The starting design was a 118-residue nanobody against a LytR/AlgR family response regulator transcription factor from Bacteroidota. All structures were computed, and every effect on binding is a prediction from the modelled interface, with nothing measured.

Target sequence: MFDQKQKEFNSVQTEYIFIKTAKKTKKIMIRDILFIESMENYIVIYTSQSKETVYCTLKVIAENLPTRSFFQSHRSFIVNADHIQAIEGNIIEIGSHKIPVSRSFKDHIYNTYIEGHFIARNRKAGD

Starting nanobody: QVQLQESGGGLVQAGGSLRLSCAASGSISSNYAMGWYRQAPGKEREFVAAIDYDGNTYYADSVKGRFTISRDNAKNTVYLQMNSLKPEDTAVYYCAVLRLTNFTPLYWGQGTQVTVSS

Here is the predicted structure of the unmutated complex.
């Protein structure tokens, strides 16, 4: 029971996280996170309202994000699929932001987050 | 802190080719890309192409299929092979170090003129 409860608890959607910024500990709602950019020694969390600098790695922050909607698009980026507006070539669009997709992640992203939600065009000619 | 030196610009007839080079002095973080913007007379600078540390390439629609960006990590140099040039490609071409988000320029080169005559 407790092992199954532990597994079910780990699959429960987390609604928020707390991060430490330069001045304070700040609450971030998961649904407000658009994408996360990795710099050399820190990450930048882009939300609908702000950008927040956090001194941790993409790996650390990813462990605190729901895997159903958050994926890595590039070694320097984690993206929230819930906020993707378009994908063109190797570029994801979220609001005014253009975020790269590396070749090594393209097929996984398409197969996991896009293909199952794709509205197929009508078949040509046959009907 | 990073200095960028472009070369390879010049005058070429439509349909011709040029190869631009950009040598970087100093270290460039693997979190950045290198690439090219251009500015035609009376226009704003516009994105042309970028290549990231891992060799992924990104192109503006207007040059896709005609231009190829590449890099030589040993020489810390980025190249832009421009084929099938059109008069509309006439511009000053600027090498830049770019953030990956939006390919926003951080550092610019001085620019090299490319002129495509009809």
């Amino acid at each position: 029971m407790f092992d199954q409860k532990q597994k079910e608890f780990n699959s429960v959607q987390t609604e928020y996280i707390f991060i430490k910024t330069a001045k304070k500990t700040k609450k971030i709602m998961i649904r407000d996170i658009l994408f996360i950019e990795s710099m050399e020694n820190y990450i930048v969390i882009y939300t609908s309202q702000s950008k927040e600098t956090v001194y941790c790695t993409l790996k650390v922050i990813a462990e605190n994000l729901p895997t159903r909607s958050f994926f890595q698009s590039h070694r320097s980026f984690i993206v929230n699929a819930d906020h993707i507006q378009a994908i063109e070539g190797n570029i994801i669009e979220i609001g005014s932001h253009k975020i790269p997709v590396s070749r090594s992640f393209k097929d996984h992203i398409y197969n996991t987050y896009i293909e199952g939600h794709f509205i197929a065009r009508n078949r040509k000619a046959g009907d | 802190q990073v200095q960028l030196q472009e070369s390879g610009g010049g005058l070429v007839q439509a349909g011709g080719s040029l190869r631009l080079s950009c040598a970087a002095s100093g270290s460039i973080s693997s979190n950045y890309a290198m690439g090219w913007y251009r500015q035609a007379p009376g226009k704003e600078r516009e994105f042309v192409a970028a290549i990231d540390y891992d060799g992924n390439t990104y192109y503006a629609d207007s040059v896709k299929g005609r231009f190829t960006i590449s890099r030589d990590n040993a020489k810390n140099t980025v190249y832009l092979q421009m084929n099938s040039l059109k008069p509309e490609d006439t511009a000053v071409y600027y090498c830049a170090v770019l953030r990956l988000t939006n390919f926003t320029p951080l550092y610019w080169g001085q620019g090299t003129q490319v002129t495509v005559s009809s």

Numbering is sequential along each chain, with no antibody scheme. CDR1 lay against target residues S38 to E40, R75 and S76. CDR2 reached the target's H74, R75, N90, P100, S102 and R103. CDR3 rested on its F35, F77 and P100 and paired with the backbone of its K98. Each design was made from, and compared with, the best one so far, called the template.

## Design 1: F103S

Binder F103, in CDR3, only grazed target I91. Predicted affinity fell sharply after F103S, and no reliable pose emerged. So light a contact does not explain the loss, though the ring may have supported the loop.

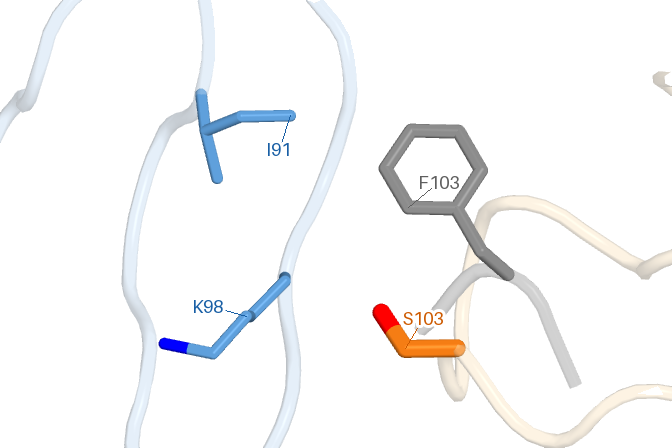
F103S beside target I91 and K98, with the old side chain gray, the new one orange and target residues blue. Each close-up shows one of several predicted models, with close polar atoms joined by dashes; only those that persist from model to model count as bonds in the text.

## Design 2: N102Q

Binder N102, in CDR3, hydrogen-bonded to the backbone of target K98 through both its main chain and its side chain. With N102Q, the nanobody was expected to bind far less tightly, and its placement was uncertain. Glutamine's extra carbon probably moved the amide out of register.

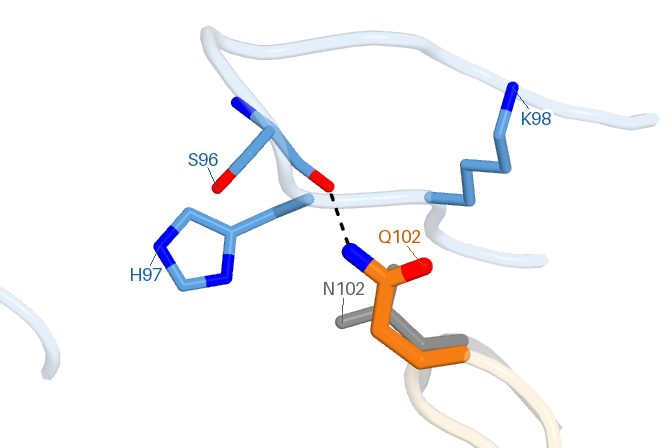
N102Q with target S96, H97 and K98.

## Design 3: G55M and R99Y

The backbone of G55 in CDR2 hydrogen-bonded to target R103, while R99 in CDR3 brushed target E37. Together, G55M and R99Y greatly reduced predicted binding and left no dependable pose. Methionine may have strained the turn, or the acidic E37 may have needed a positive neighbor.

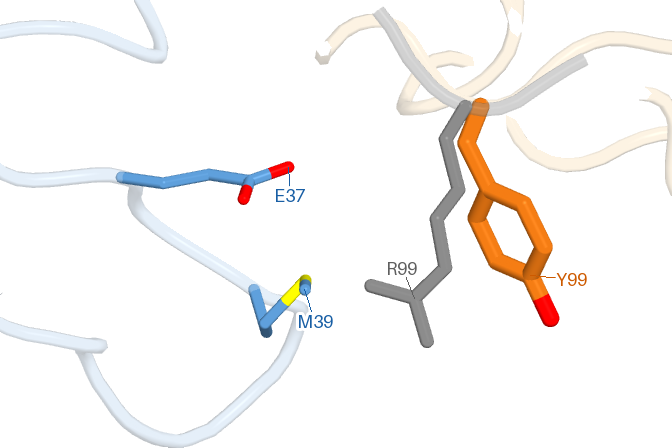
R99Y with target E37 and M39.

## Design 4: N102R

N102R replaced the asparagine bonded to the backbone of target K98. Computed affinity dropped far below the template's, and the complex could not be modelled with confidence. Like glutamine, arginine was probably too long, and it also brought positive charge near a lysine.

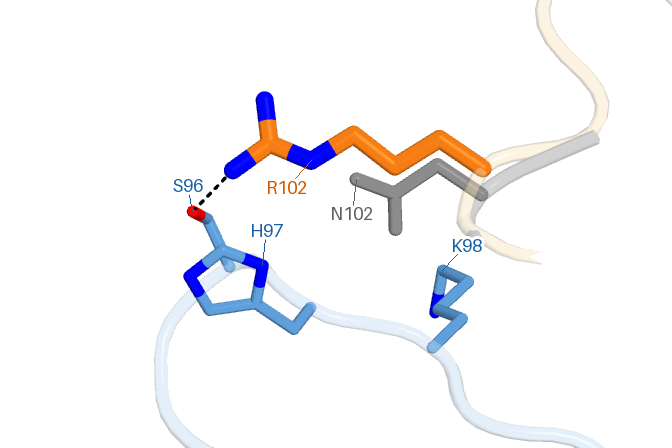
N102R with target S96, H97 and K98.

## Design 5: L100I

Binder L100, in CDR3, packed against target F77 and P100. After L100I, the nanobody was predicted to bind much more weakly, with no settled pose. Isoleucine is just as nonpolar but branches nearer the backbone, which suggests that shape mattered here.

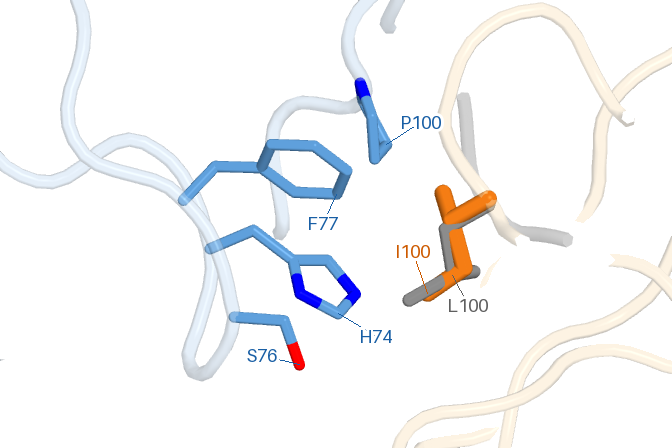
L100I with target H74, S76, F77 and P100.

## Design 6: S29D and D54T

S29 in CDR1 lay at the edge of contact with target E40, and D54 in CDR2 formed a salt bridge with target R75. S29D with D54T cut modelled binding severely and gave no trustworthy pose. The pair removed a favorable charge and put an acid near another acid, and either could have been responsible.

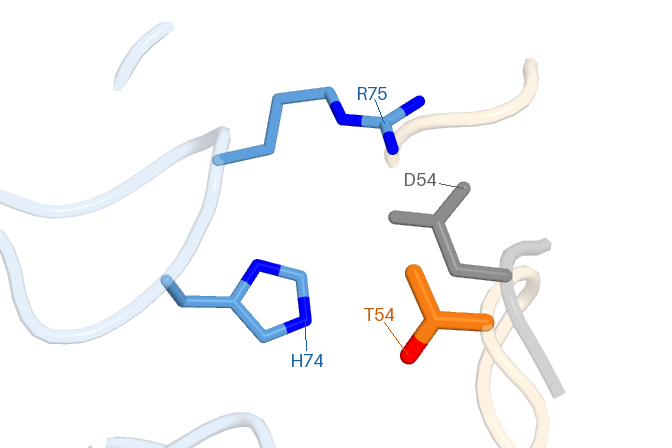
D54T with target H74 and R75.

## Design 7: S29R and L100N

S29R changed the serine skirting target E40, and L100N changed the leucine on target F77 and P100. Predicted affinity decreased steeply, and the pose was unresolved. A polar amide plausibly suited that nonpolar patch poorly, though the arginine's share is unknown.

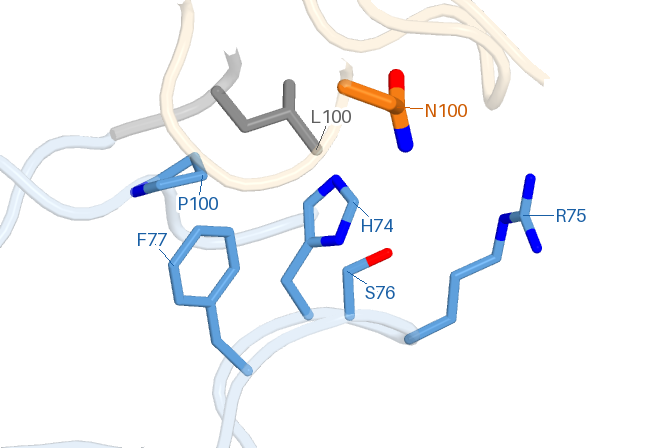
L100N laid onto the earlier design's pose, with target H74, R75, S76, F77 and P100.

## Design 8: D54V

D54V alone replaced the aspartate paired with target R75. This nanobody was expected to bind far less tightly and could not be placed reliably. Valine cannot form a salt bridge, so the result, like design 6, was consistent with a need for negative charge here.

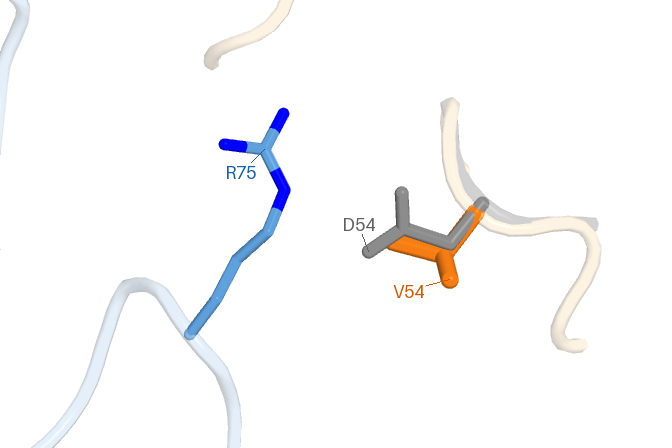
D54V laid onto the earlier design's pose, with target R75.

## Design 9: N102G and F103L

N102G removed the side chain bonded to the backbone of target K98, and F103L shrank the residue near target I91. The pair strongly reduced predicted binding, with no convincing pose. Glycine may have loosened the loop, but both positions had already proved sensitive, so neither could be singled out.

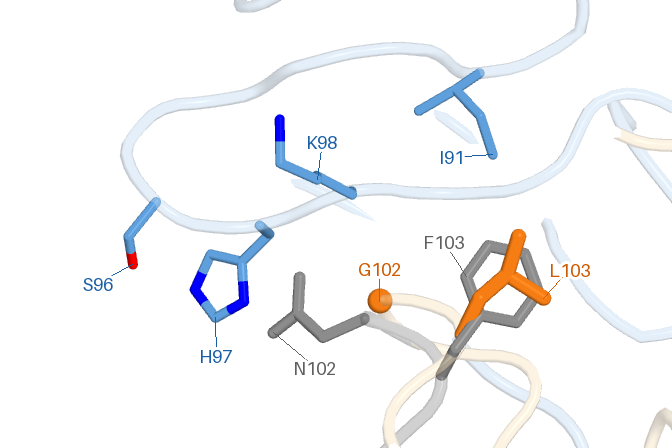
N102G and F103L with target I91, S96, H97 and K98.

## Design 10: Y58F

Y58, in CDR2, packed against target N90 and P100. Predicted affinity increased after Y58F. The phenylalanine kept those contacts and also reached target I91, probably because a ring without a hydroxyl fitted the largely nonpolar surface better. This design became the template.

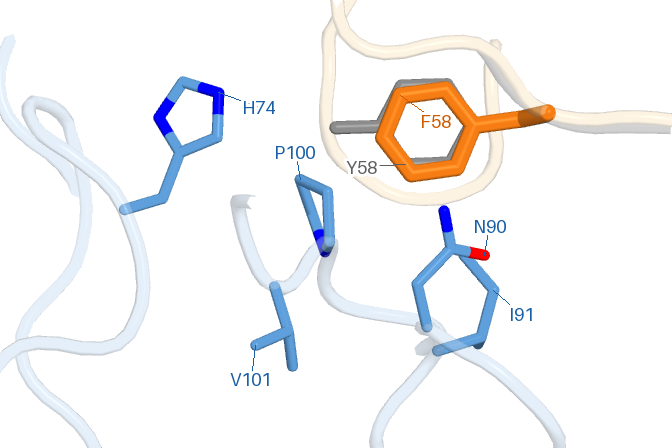
Y58F with target H74, N90, I91, P100 and V101.

## Design 11: N56D

N56, in CDR2, lay against target S102 and hydrogen-bonded to the backbone of target R103. With N56D, the nanobody was predicted to bind more tightly. The aspartate kept both interactions, packed against R103 and formed a salt bridge with it. Binder D54 also gained a backbone hydrogen bond to R103, while binder S30 lost its backbone bond to target R75. Adding a complementary charge without changing shape was the likely benefit, and N56D joined Y58F in the template.

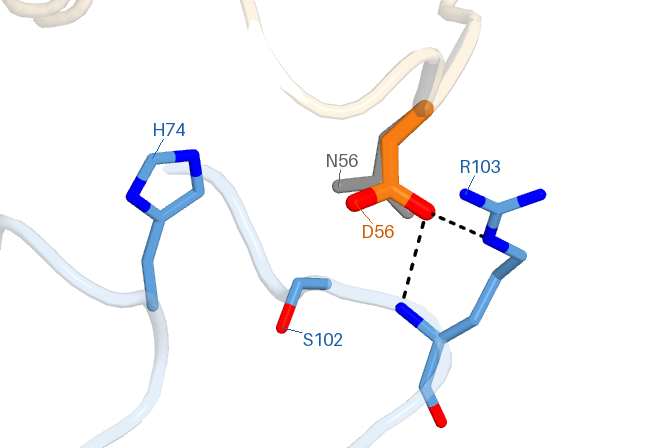
N56D with target H74, S102 and R103.

## Design 12: F58L

Binder F58 covered target N90, I91 and P100. F58L greatly weakened modelled binding. Leucine reached only I91, binder T57 lost its backbone hydrogen bond to N90, and binder L100 came off target P100. A hydrogen bond from binder T101 to target E37 and relief of the like-charge approach between framework D61 and target E88 did not compensate. The site seemed to need a broad aromatic ring.

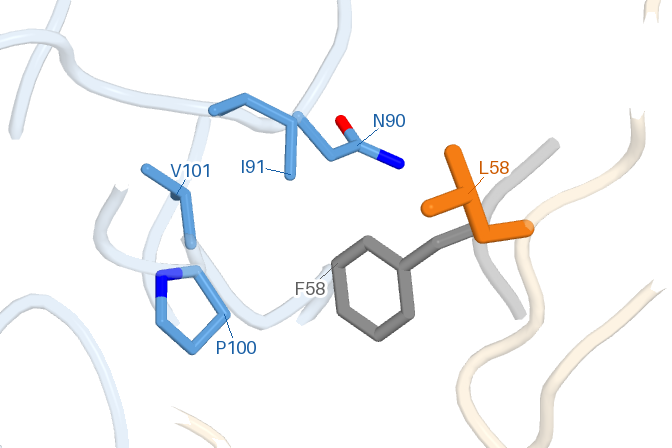
F58L with target N90, I91, P100 and V101.

## Design 13: Y32W and D56Y

Y32 in CDR1 packed on target M39, and binder D56 lay against target S102 and paired with R103. After Y32W and D56Y, computed affinity was far lower and the pose was undetermined. Losing the salt bridge probably contributed, but either larger ring could also have crowded the interface.

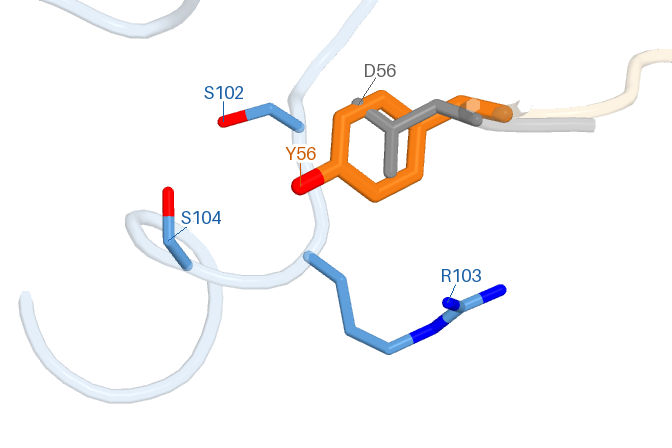
D56Y with target S102, R103 and S104.

## Design 14: N31Y and T101V

N31 in CDR1 packed on target M39 and hydrogen-bonded to S76 and the backbones of S38 and E40. T101 in CDR3 sat on target F35 and F77. With N31Y and T101V, the nanobody was expected to bind more tightly.

The tyrosine traded those hydrogen bonds for packing along target S38 to E40, and the valine stayed on both phenylalanines. Binder S30 regained its backbone bond to target R75, while binder S29, D54 and N102 lost hydrogen bonds to target E40, R103 and S96, respectively. Swapping threonine's hydroxyl for a methyl plausibly suited the aromatic patch, but neither mutation was tested alone. Both entered the template.

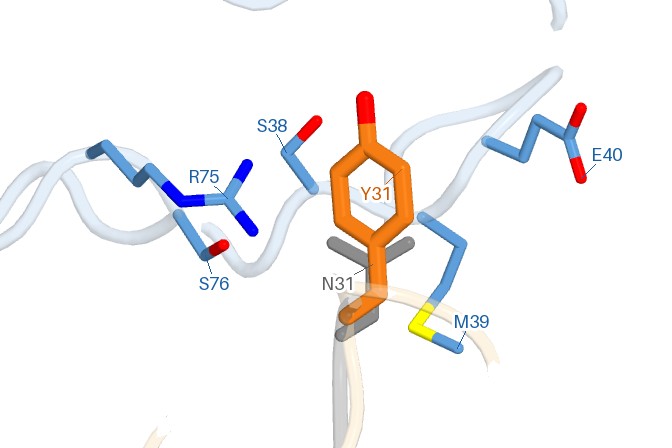
N31Y with target S38, M39, E40, R75 and S76.

## Design 15: Y31N and N102Y

Y31N restored asparagine where the tyrosine lay along target S38 to E40. N102Y replaced the residue that packed on target H97 and bonded to the K98 backbone. Together they reduced predicted binding drastically and left no credible pose. N102Y was the likelier cause, since earlier templates had docked with N31 and every replacement of N102 had fared badly.

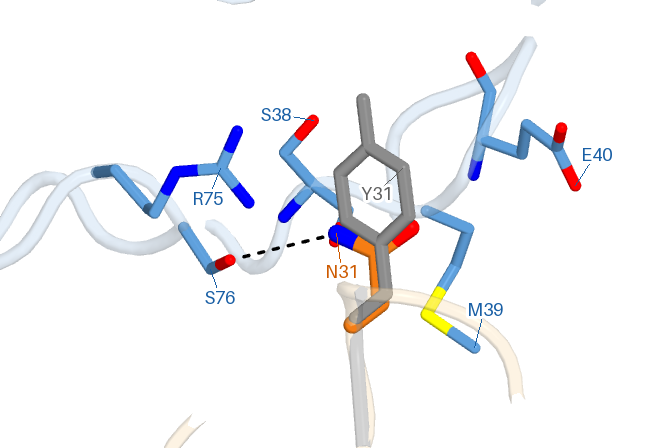
Y31N with target S38, M39, E40, R75 and S76.

## Design 16: Y31T

Y31T put a small polar residue in place of the ring against target S38, M39 and E40. Predicted affinity stayed about level with the template's. Threonine packed only on M39, suggesting that the ring's wider reach was dispensable. The template kept Y31.

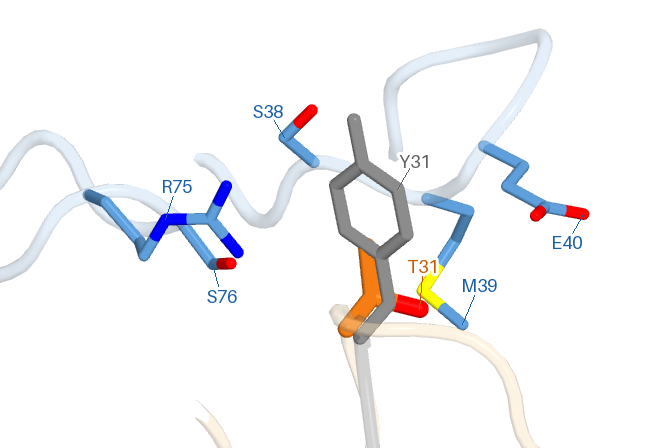
Y31T with target S38, M39, E40, R75 and S76.

## Design 17: R99P

In this template, binder R99 formed a salt bridge with target E37 and a hydrogen bond with Y46. After R99P, the nanobody was predicted to bind far less tightly. Proline only skimmed E37, and binder S30 lost a hydrogen bond to target R75, although binder N102 gained one to target H97. The missing charge was a likely cause, as it may have been in design 3, and proline could also have distorted CDR3.

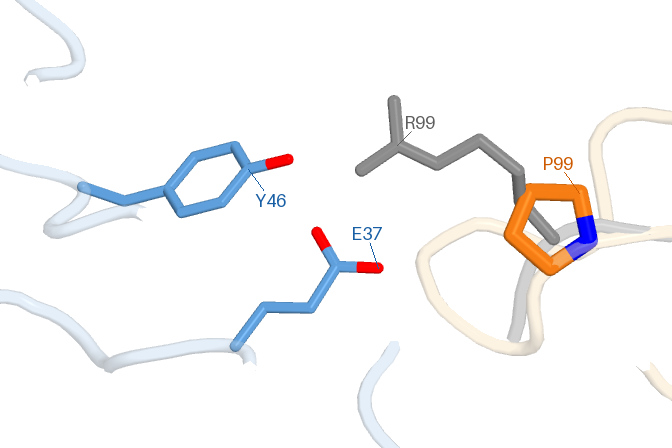
R99P with target E37 and Y46.

## Design 18: Y31V

Y31V replaced the tyrosine on target S38 to E40 with a small nonpolar residue. It left modelled binding essentially unchanged. Valine packed on M39 and E40, binder S29 gained a hydrogen bond to E40, and binder S30 lost its backbone bond to target R75. As with threonine, modest packing on M39 appeared sufficient, and the template was retained.

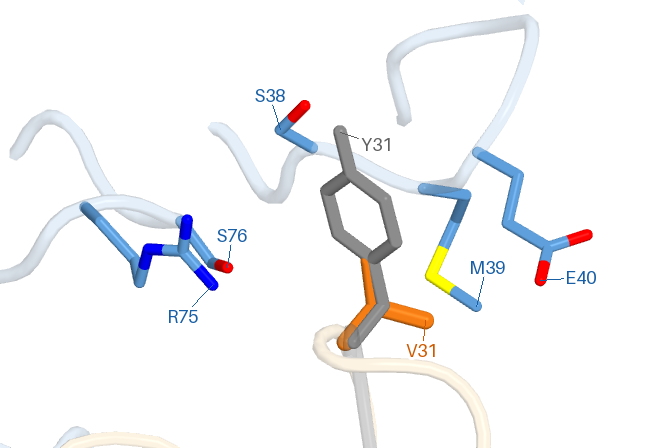
Y31V with target S38, M39, E40, R75 and S76.

## What the predictions favor

The best overall was design 14, carrying N31Y, N56D, Y58F and T101V. Its interface was modelled with confidence, and it was predicted to bind far better than the starting design.

Final sequence: QVQLQESGGGLVQAGGSLRLSCAASGSISSYYAMGWYRQAPGKEREFVAAIDYDGDTFYADSVKGRFTISRDNAKNTVYLQMNSLKPEDTAVYYCAVLRLVNFTPLYWGQGTQVTVSS

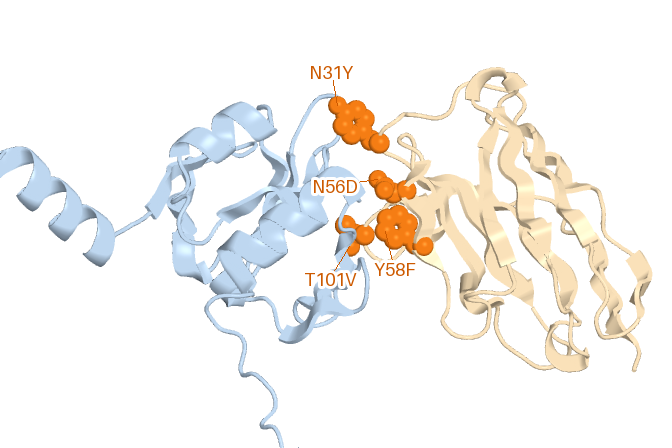
The whole final complex, with the target pale blue, the binder pale orange and side chains that differ from the start as orange spheres.

The predictions favored complementary charges: aspartates at binder positions 54 and 56 for target R75 and R103, and arginine at 99 for target E37. They also favored closely fitted nonpolar residues: phenylalanine at binder 58 over target N90, I91 and P100, and leucine at 100 on target F77 and P100. Valine at 101 appeared to suit target F35 and F77, though its own contribution was not isolated. Binder 102 did best as asparagine against the target's K98 backbone, and 103 as phenylalanine near I91. Position 31 was permissive, with tyrosine, threonine and valine all serving against target M39.

The changes to avoid, on these predictions, were removing the paired charges, losing the ring at binder 58 or 103, lengthening the side chain at 102, and altering the leucine at 100, even to its isomer.